# Substitutions in a minibinder against a YbhB/YbcL family protein

The target is a YbhB/YbcL family Raf kinase inhibitor-like protein from Haloarculaceae.

Target sequence: MRRRRLLMTGGAAFFTGISGCARTSGQSAANFNASSPAFSTNSELPTRFTCDGAGVSPPLVVENIPKPTAALAVAVEYDRGVINEPVLWTLWNVPTQNRIPADIPRTATVDSLDGARQGRRPGQPPGYNPPCPPAGKVYEHRFQVHALSEELTLKGGATHDTARDAIGNNVLASSRITVTYTRSAKTTEQE

Starting binder sequence: NSIEENKAFLRYILEKYGDDEEVLPEDLKELIEKYIKDPNFDIFDFLHHYPKFEDEYEEYLKQ

Backbone model:
């Protein structure tokens, strides 16, 4: 299970060769799309969503949710070039709605999203851990949205790693937004 | 810095803050103990996840 998680996300993204042939009613996985009204893919993440700003989760917009989707999930990772990329945020059992608001509360369950659930990192409350790369490190961060085939039974407050595994086992479709963030050194003594 | 030098920093944190639940809640303490045993430990992941230790790491390296 664990070693399949990252590969399953990639596998869902490989429907490109079939998308032109799908004419069934409802939406195909190839058309599933996530974006943010606050930033574009391949741009720098606005400081509001980082440790140098308010550190709140960004808003996300989801289009063309496949018809059999039971819930949405979000996972945020950063790219270190390893098999198991580090995870900063997991949110699951989100209702199949086109918008995920900014500034989701740091709680194990999110009442405003019909009891959606969030993971956690040890020593921190559940919810969004803002990108905070050490000075001089440039990482790509991936905001991934998944359409889930069923709601997960995993309780809020599980670790982000455990939640990413559970999400990955149930993916119908995925879309990602890739951003970078570099913490600016204001003076040389901070280096 | 070598992985062993970076693990020495983790041992330093455990020793200095072991009785301070605000700095080292039990679950974080347990995670740090696992990192000390992890042959692939990466200090920059740790600092990315727990930036409150970044200044202390820089101070530790100056000693």
């Amino acid at each position: 299970m664990r070693r399949r998680r990252l590969l399953m996300t990639g596998g869902a993204a490989f429907f490109t060769g079939i998308s032109g042939c799908a004419r069934t009613s409802g939406q195909s996985a190839a058309n599933f799309n996530a974006s943010s009204p606050a930033f574009s893919t391949n741009s720098e993440l606005p400081t509001r969503f980082t440790c140098d700003g308010a550190g709140v989760s960004p808003p996300l917009v989801v289009e063309n949710i496949p018809k059999p989707t039971a819930a949405l999930a979000v996972a945020v990772e950063y790219d270190r070039g390893v098999i198991n990329e580090p995870v900063l945020w997991t949110l699951w059992n989100v209702p199949t709605q086109n918008r995920i608001p900014a500034d989701i509360p740091r709680t194990a369950t999110v009442d405003s999203l019909d009891g959606a659930r969030q993971g956690r990192r040890p020593g921190q409350p559940p919810g969004y851990n803002p990108p905070c790369p050490p000075a001089g490190k440039v990482y790509e961060h991936r905001f991934q949205v998944h359409a889930l085939s069923e709601e997960l039974t995993l309780k809020g407050g599980a670790t982000h790693d455990t939640a990413r595994d559970a999400i990955g086992n149930n993916v119908l479709a995925s879309s990602r937004i890739t951003v970078t963030y570099t913490r600016s050194a204001k003076t040389t003594e901070q280096e | 810095n070598s992985i062993e030098e970076n693990k020495a920093f983790l041992r330093y944190i455990l020793e200095k803050y072991g009785d301070d639940e605000e700095v080292l809640p039990e679950d974080l303490k347990e995670l740090i103990e696992k990192y000390i045993k992890d042959p692939n430990f990466d200090i920059f992941d740790f600092l990315h996840h727990y930036p409150k230790f970044e200044d202390e790491y820089e101070e530790y390296l100056k000693q």

All structures and changes in binding described here come from a computational model, and none is measured.

1. Of the starting design, which is the first baseline, and its D27L/L47H/P51V/E58T mutant, the better predicted binder is the baseline, by far. Binder D27 forms a salt bridge with target R120 and a hydrogen bond to the backbone of target G123, neither of which a leucine side chain can make. Binder P51 rests on target C132, while L47 and E58 make little contact. The mutant cannot be placed reliably, so blaming the lost carboxylate is only an inference.

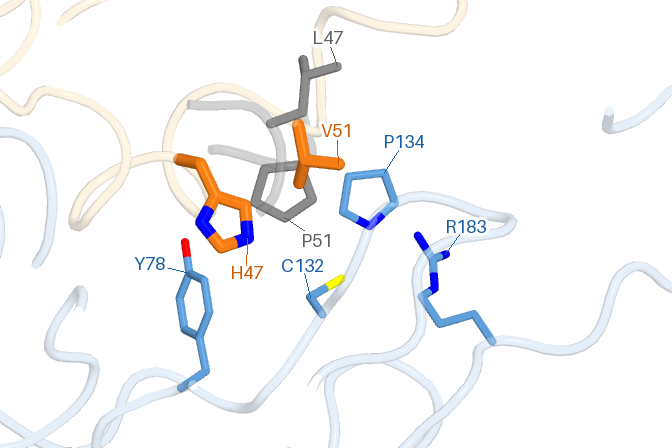
L47H and P51V overlaid on the baseline pose near target C132 and P134, with old side chains in gray, new ones in orange and target residues in blue. In every panel, a dashed line is a polar contact in that particular model; the discussion ignores those that don't recur across predictions.

2. In the calculations, H49D/E54I appears to compromise binding severely. Binder H49, in helix 3, hydrogen-bonds to target Y78 and R121, and binder E54, in helix 4, pairs with target R183. No dependable pose emerges, possibly because aspartate lacks the ring that packs on Y78 and isoleucine cannot form the salt bridge.

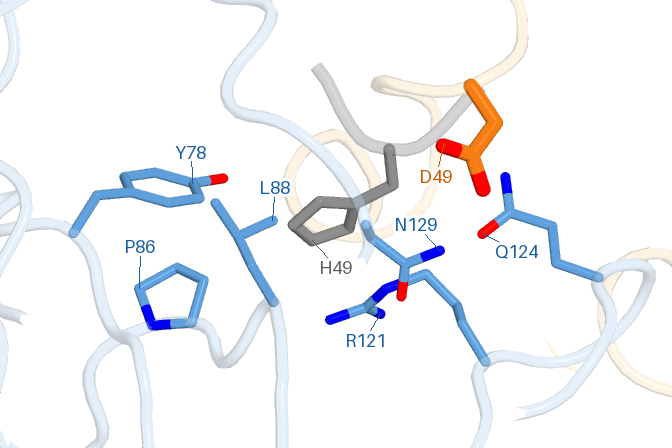
H49D overlaid on the baseline pose near target Y78, R121 and Q124.

3. Relative to the baseline, P25L/E54F is predicted to bind far worse. The binder gives up a rigid loop proline lying against target G123 and, again, the charge facing target R183. Either loss could explain why the mutant finds no clear placement.

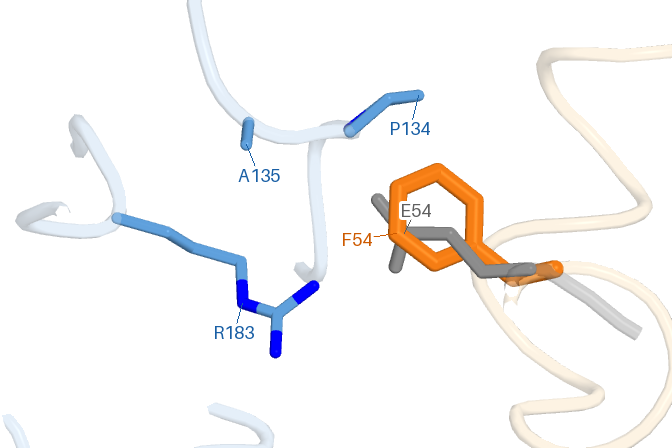
E54F overlaid on the baseline pose near target P134, A135 and R183.

4. Applied to this binder, L28F/D42L/H49K/E58T is predicted to be highly detrimental. D42L removes a salt bridge with target R80, and H49K would put a positive charge beside target R121. Both seem ill suited to an arginine-rich surface, but the pose is uncertain and the four effects cannot be separated.

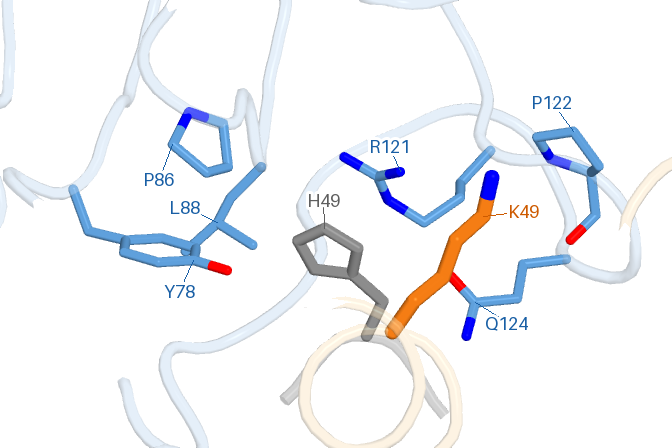
H49K overlaid on the baseline pose near target Y78, R121 and P122.

5. For F44W/L47F, the model expects binding to fall sharply. In binder helix 3, F44 lies against target P134 and K137, while L47 only grazes target C132 and P134. Larger side chains may crowd this target loop, although there is no reliable pose to confirm it.

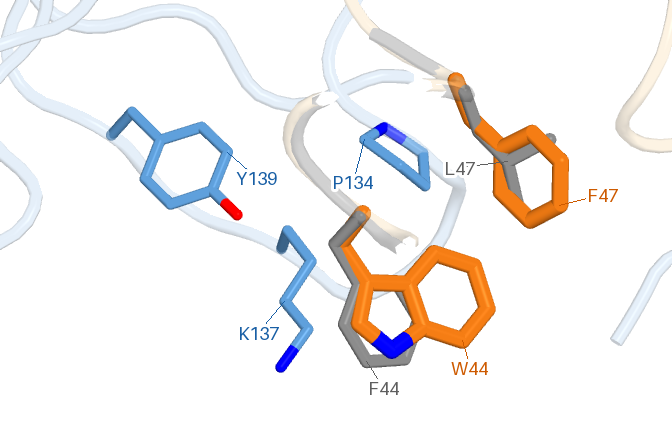
F44W and L47F overlaid on the baseline pose near target P134, K137 and Y139.

6. By the model's reckoning, the D45G/Y50W mutant is a much weaker binder than the baseline. Binder D45 hydrogen-bonds to target Y78 and pairs with target R80, while binder Y50 bonds to the backbone of target P122. Glycine deletes the carboxylate and may loosen helix 3, and tryptophan lacks the tyrosine hydroxyl. The new contacts are unresolved.

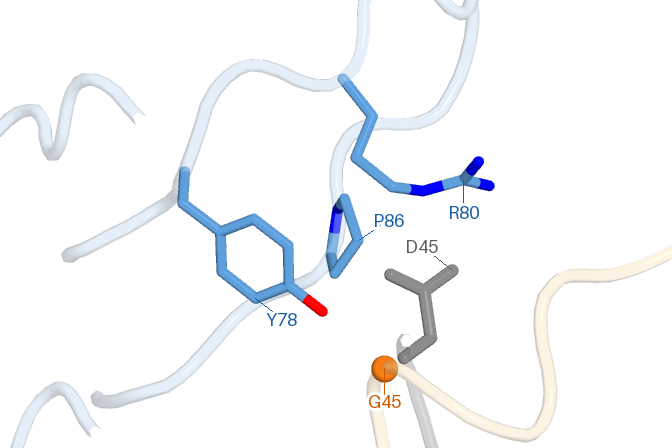
D45G overlaid on the baseline pose near target Y78, R80 and P86.

7. Between the baseline and the L31V/Y50W mutant, the prediction strongly favors the baseline. Binder L31, in helix 2, and Y50, in a loop, both meet target P122. Shortening one and enlarging the other may spoil the fit around that proline, and the model settles on no pose.

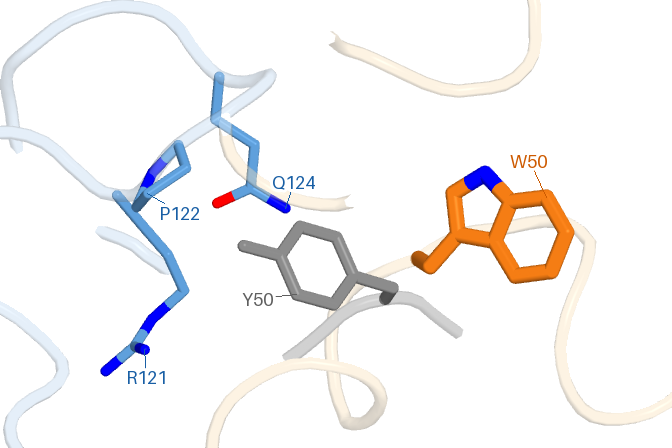
Y50W overlaid on the baseline pose near target R121, P122 and Q124.

8. As computed, L28N/D45G appears to weaken binding greatly and leaves the placement uncertain. Binder L28 only brushes target P122 and G123, so a polar asparagine might instead disturb the binder's own packing. A second setback involving D45G suggests that the aspartate matters, without isolating it.

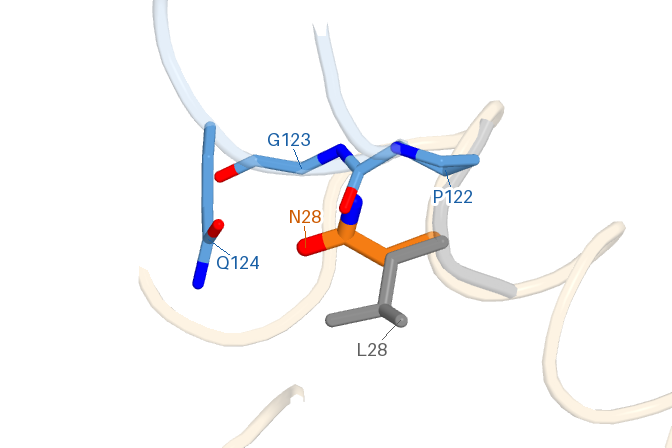
L28N overlaid on the baseline pose near target P122, G123 and Q124.

9. Relative to the baseline, L31F/H49Y probably binds better, according to the model. Binder F31 keeps the contact with target P122, now offering an aromatic face, which generally suits proline. Binder Y49 gives up the hydrogen bonds to target Y78 and R121 but still lies against R121 and reaches target P86. Better ring packing may outweigh those bonds. Both substitutions enter the baseline.

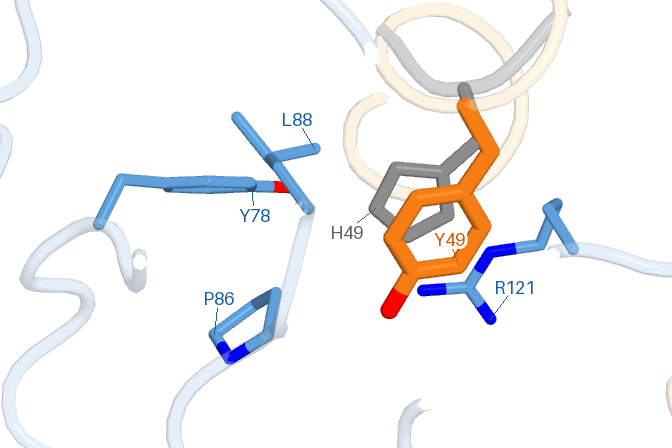
H49Y with target Y78, P86, L88 and R121.

10. Applied to the new baseline, H48Y/E54Y is predicted to be very harmful to binding. Binder Y48 keeps most of the histidine's contacts, trading target P134 for P131. Binder Y54 still touches target P134 but loses the salt bridge with target R183 and the bond to the backbone of target A135, making it the likelier cause.

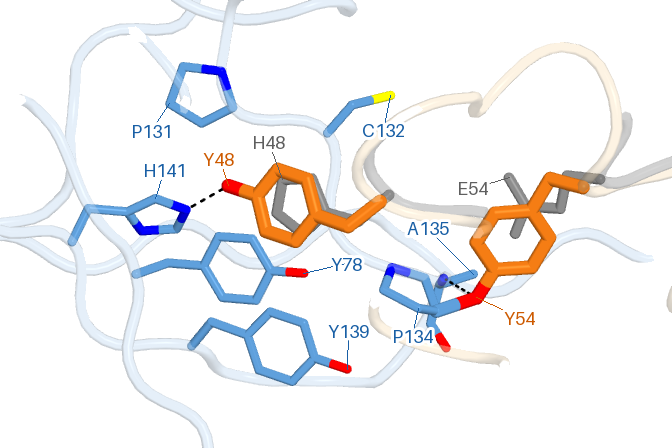
H48Y and E54Y with target Y78, P131, P134, A135 and H141.

11. For N40Q/D42E/H48Y/Y49F, the model expects binding to rise. Where binder N40 has no stable contact, the longer Q40 lies against target V82 and N84 and hydrogen-bonds to the target backbone at I83 and N84. Binder E42 touches target R80 without the former salt bridge. Binder Y48 adds target P131 and a bond to the backbone of target C132, while F49, lacking the hydroxyl, gains target Y78, V87 and L88. The loop bonds and wider hydrophobic packing plausibly share the credit. All four substitutions are carried forward.

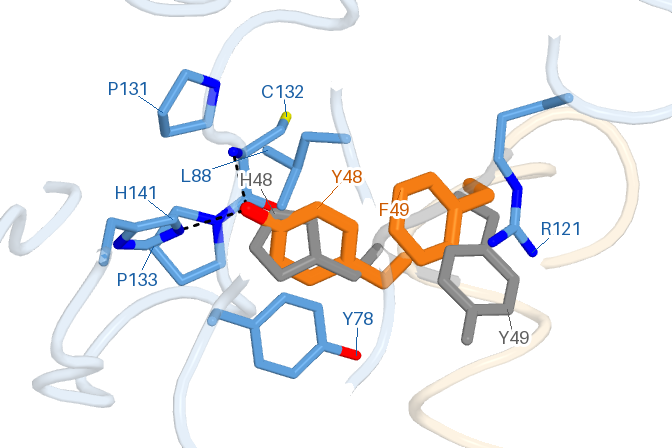
H48Y and Y49F with target Y78, L88, R121, C132 and H141.

12. By the model's estimate, the F31L/E42D mutant is a weaker binder than the baseline. Binder L31 still meets target P122, and D42 restores the salt bridge with target R80, but binder Q40 loses its contacts with target V82 and N84. The regained ion pair apparently does not make up for the missing ring or the looser hold on that loop.

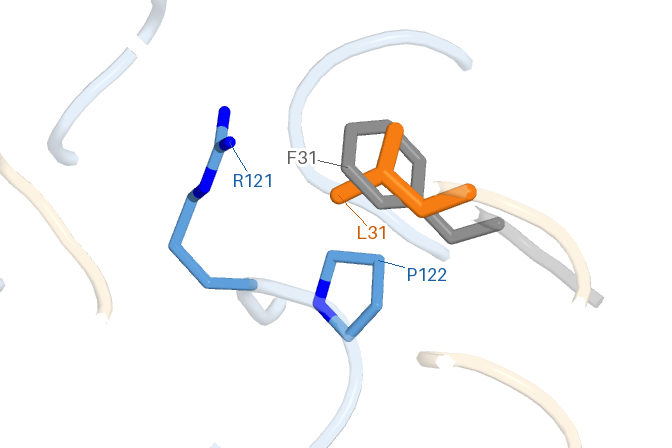
F31L with target R121 and P122.

13. Of the baseline and the Y48M/F49Y mutant, the better modelled binder is the baseline, by a wide margin. Binder M48 loses the hydrogen bonds to target C132 and H141, along with packing against target L88 and P131. Binder Y49 withdraws from target Y78, V87 and L88, consistent with a hydroxyl fitting this nonpolar patch less well.

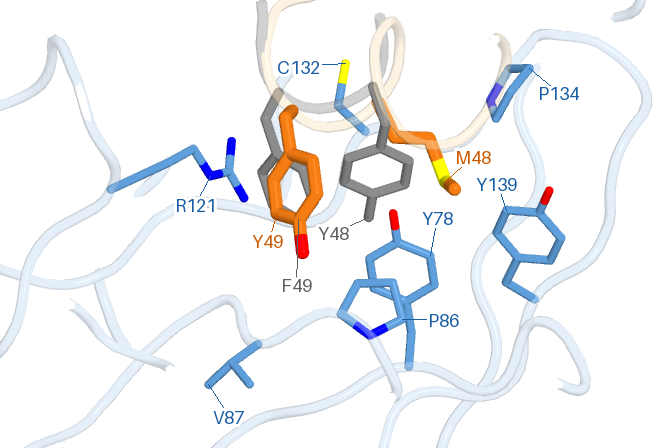
Y48M and F49Y with target Y78, P86, V87, C132 and Y139.

14. In the prediction, F31Y/F49L appears to compromise binding badly. Binder Y31 adds a hydrogen bond to target R121, but the smaller L49 no longer reaches target Y78, V87 or L88, and binder Q40 parts from target N84. These losses seem to outweigh the added bond.

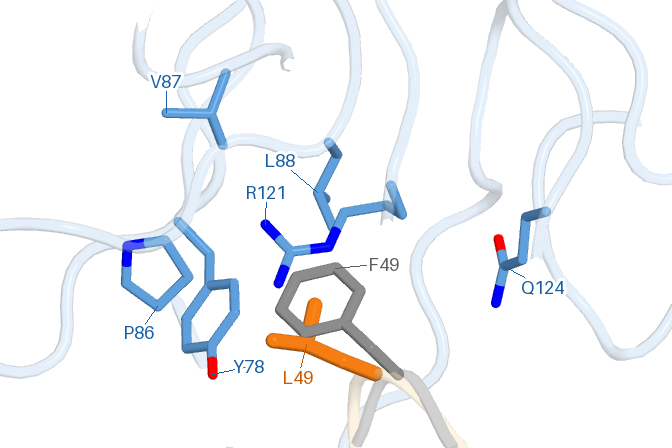
F49L with target Y78, P86, V87, L88 and R121.

15. Relative to the baseline, F31I/Q40L is expected to bind far worse. Binder I31 stays against target P122, whereas L40 makes no lasting contact. This suggests that the target loop around I83 and N84 needs a hydrogen-bonding partner, although removing the ring at binder position 31 may also contribute.

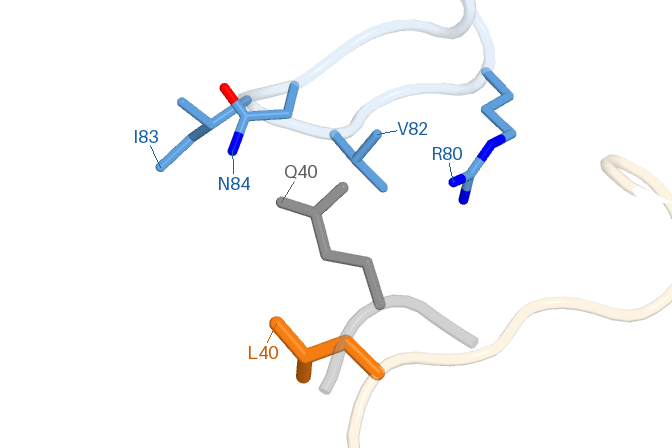
Q40L with target R80, V82, I83 and N84.

16. Applied to the baseline, P25R/D27E/Q40F/F49I is predicted to be strongly detrimental, with no trustworthy pose. The binder loses the amide at position 40 and the ring at 49, lengthens the acid paired with target R120, and gains a positive charge near target G123. Any of these could be responsible.

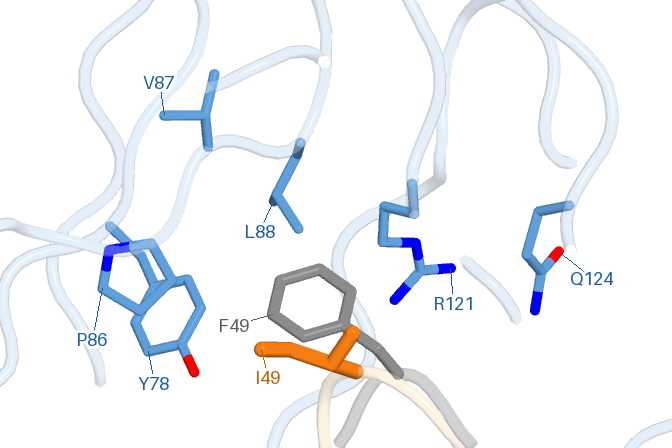
F49I overlaid on the baseline pose near target Y78, P86, V87 and L88.

The best design overall is mutant 11, which has a confidently modelled interface and is predicted to bind better than the start. It differs from the start by L31F, N40Q, D42E, H48Y and H49F.

Final binder sequence: NSIEENKAFLRYILEKYGDDEEVLPEDLKEFIEKYIKDPQFEIFDFLYFYPKFEDEYEEYLKQ

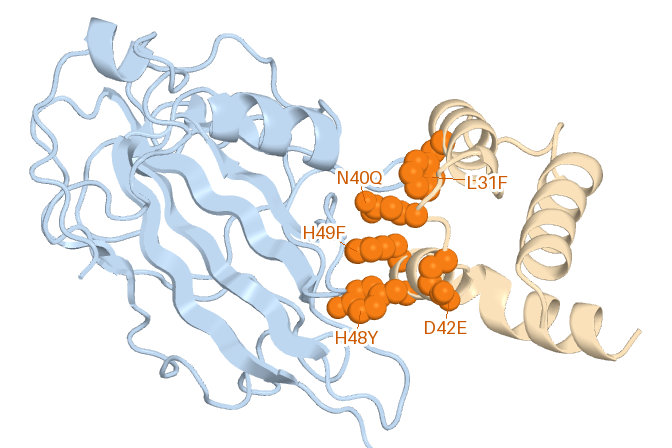
The final complex, with the target in pale blue, the binder in pale orange and side chains that differ from the start as orange spheres.

Against this target, the predictions favor two aromatic residues on binder helix 3. Tyrosine at 48 packs among target Y78, L88, P131 to P133 and Y139 and bonds to target H141, while phenylalanine at 49 covers target Y78 and P86 to L88. Around them, the favored binder holds target P122 with F31 and Y50, offers Q40 to the backbone of the target's I83–N84 loop, and sets D27 against target R120 and E42 and D45 against target R80.

The predictions disfavor mutants that remove the binder's acids at 27, 42, 45 or 54, put aliphatic or charged residues at 49 or methionine at 48, make 40 hydrophobic, or introduce tryptophan at 44 or 50. Every mutant combines substitutions, so each single-position preference remains an inference.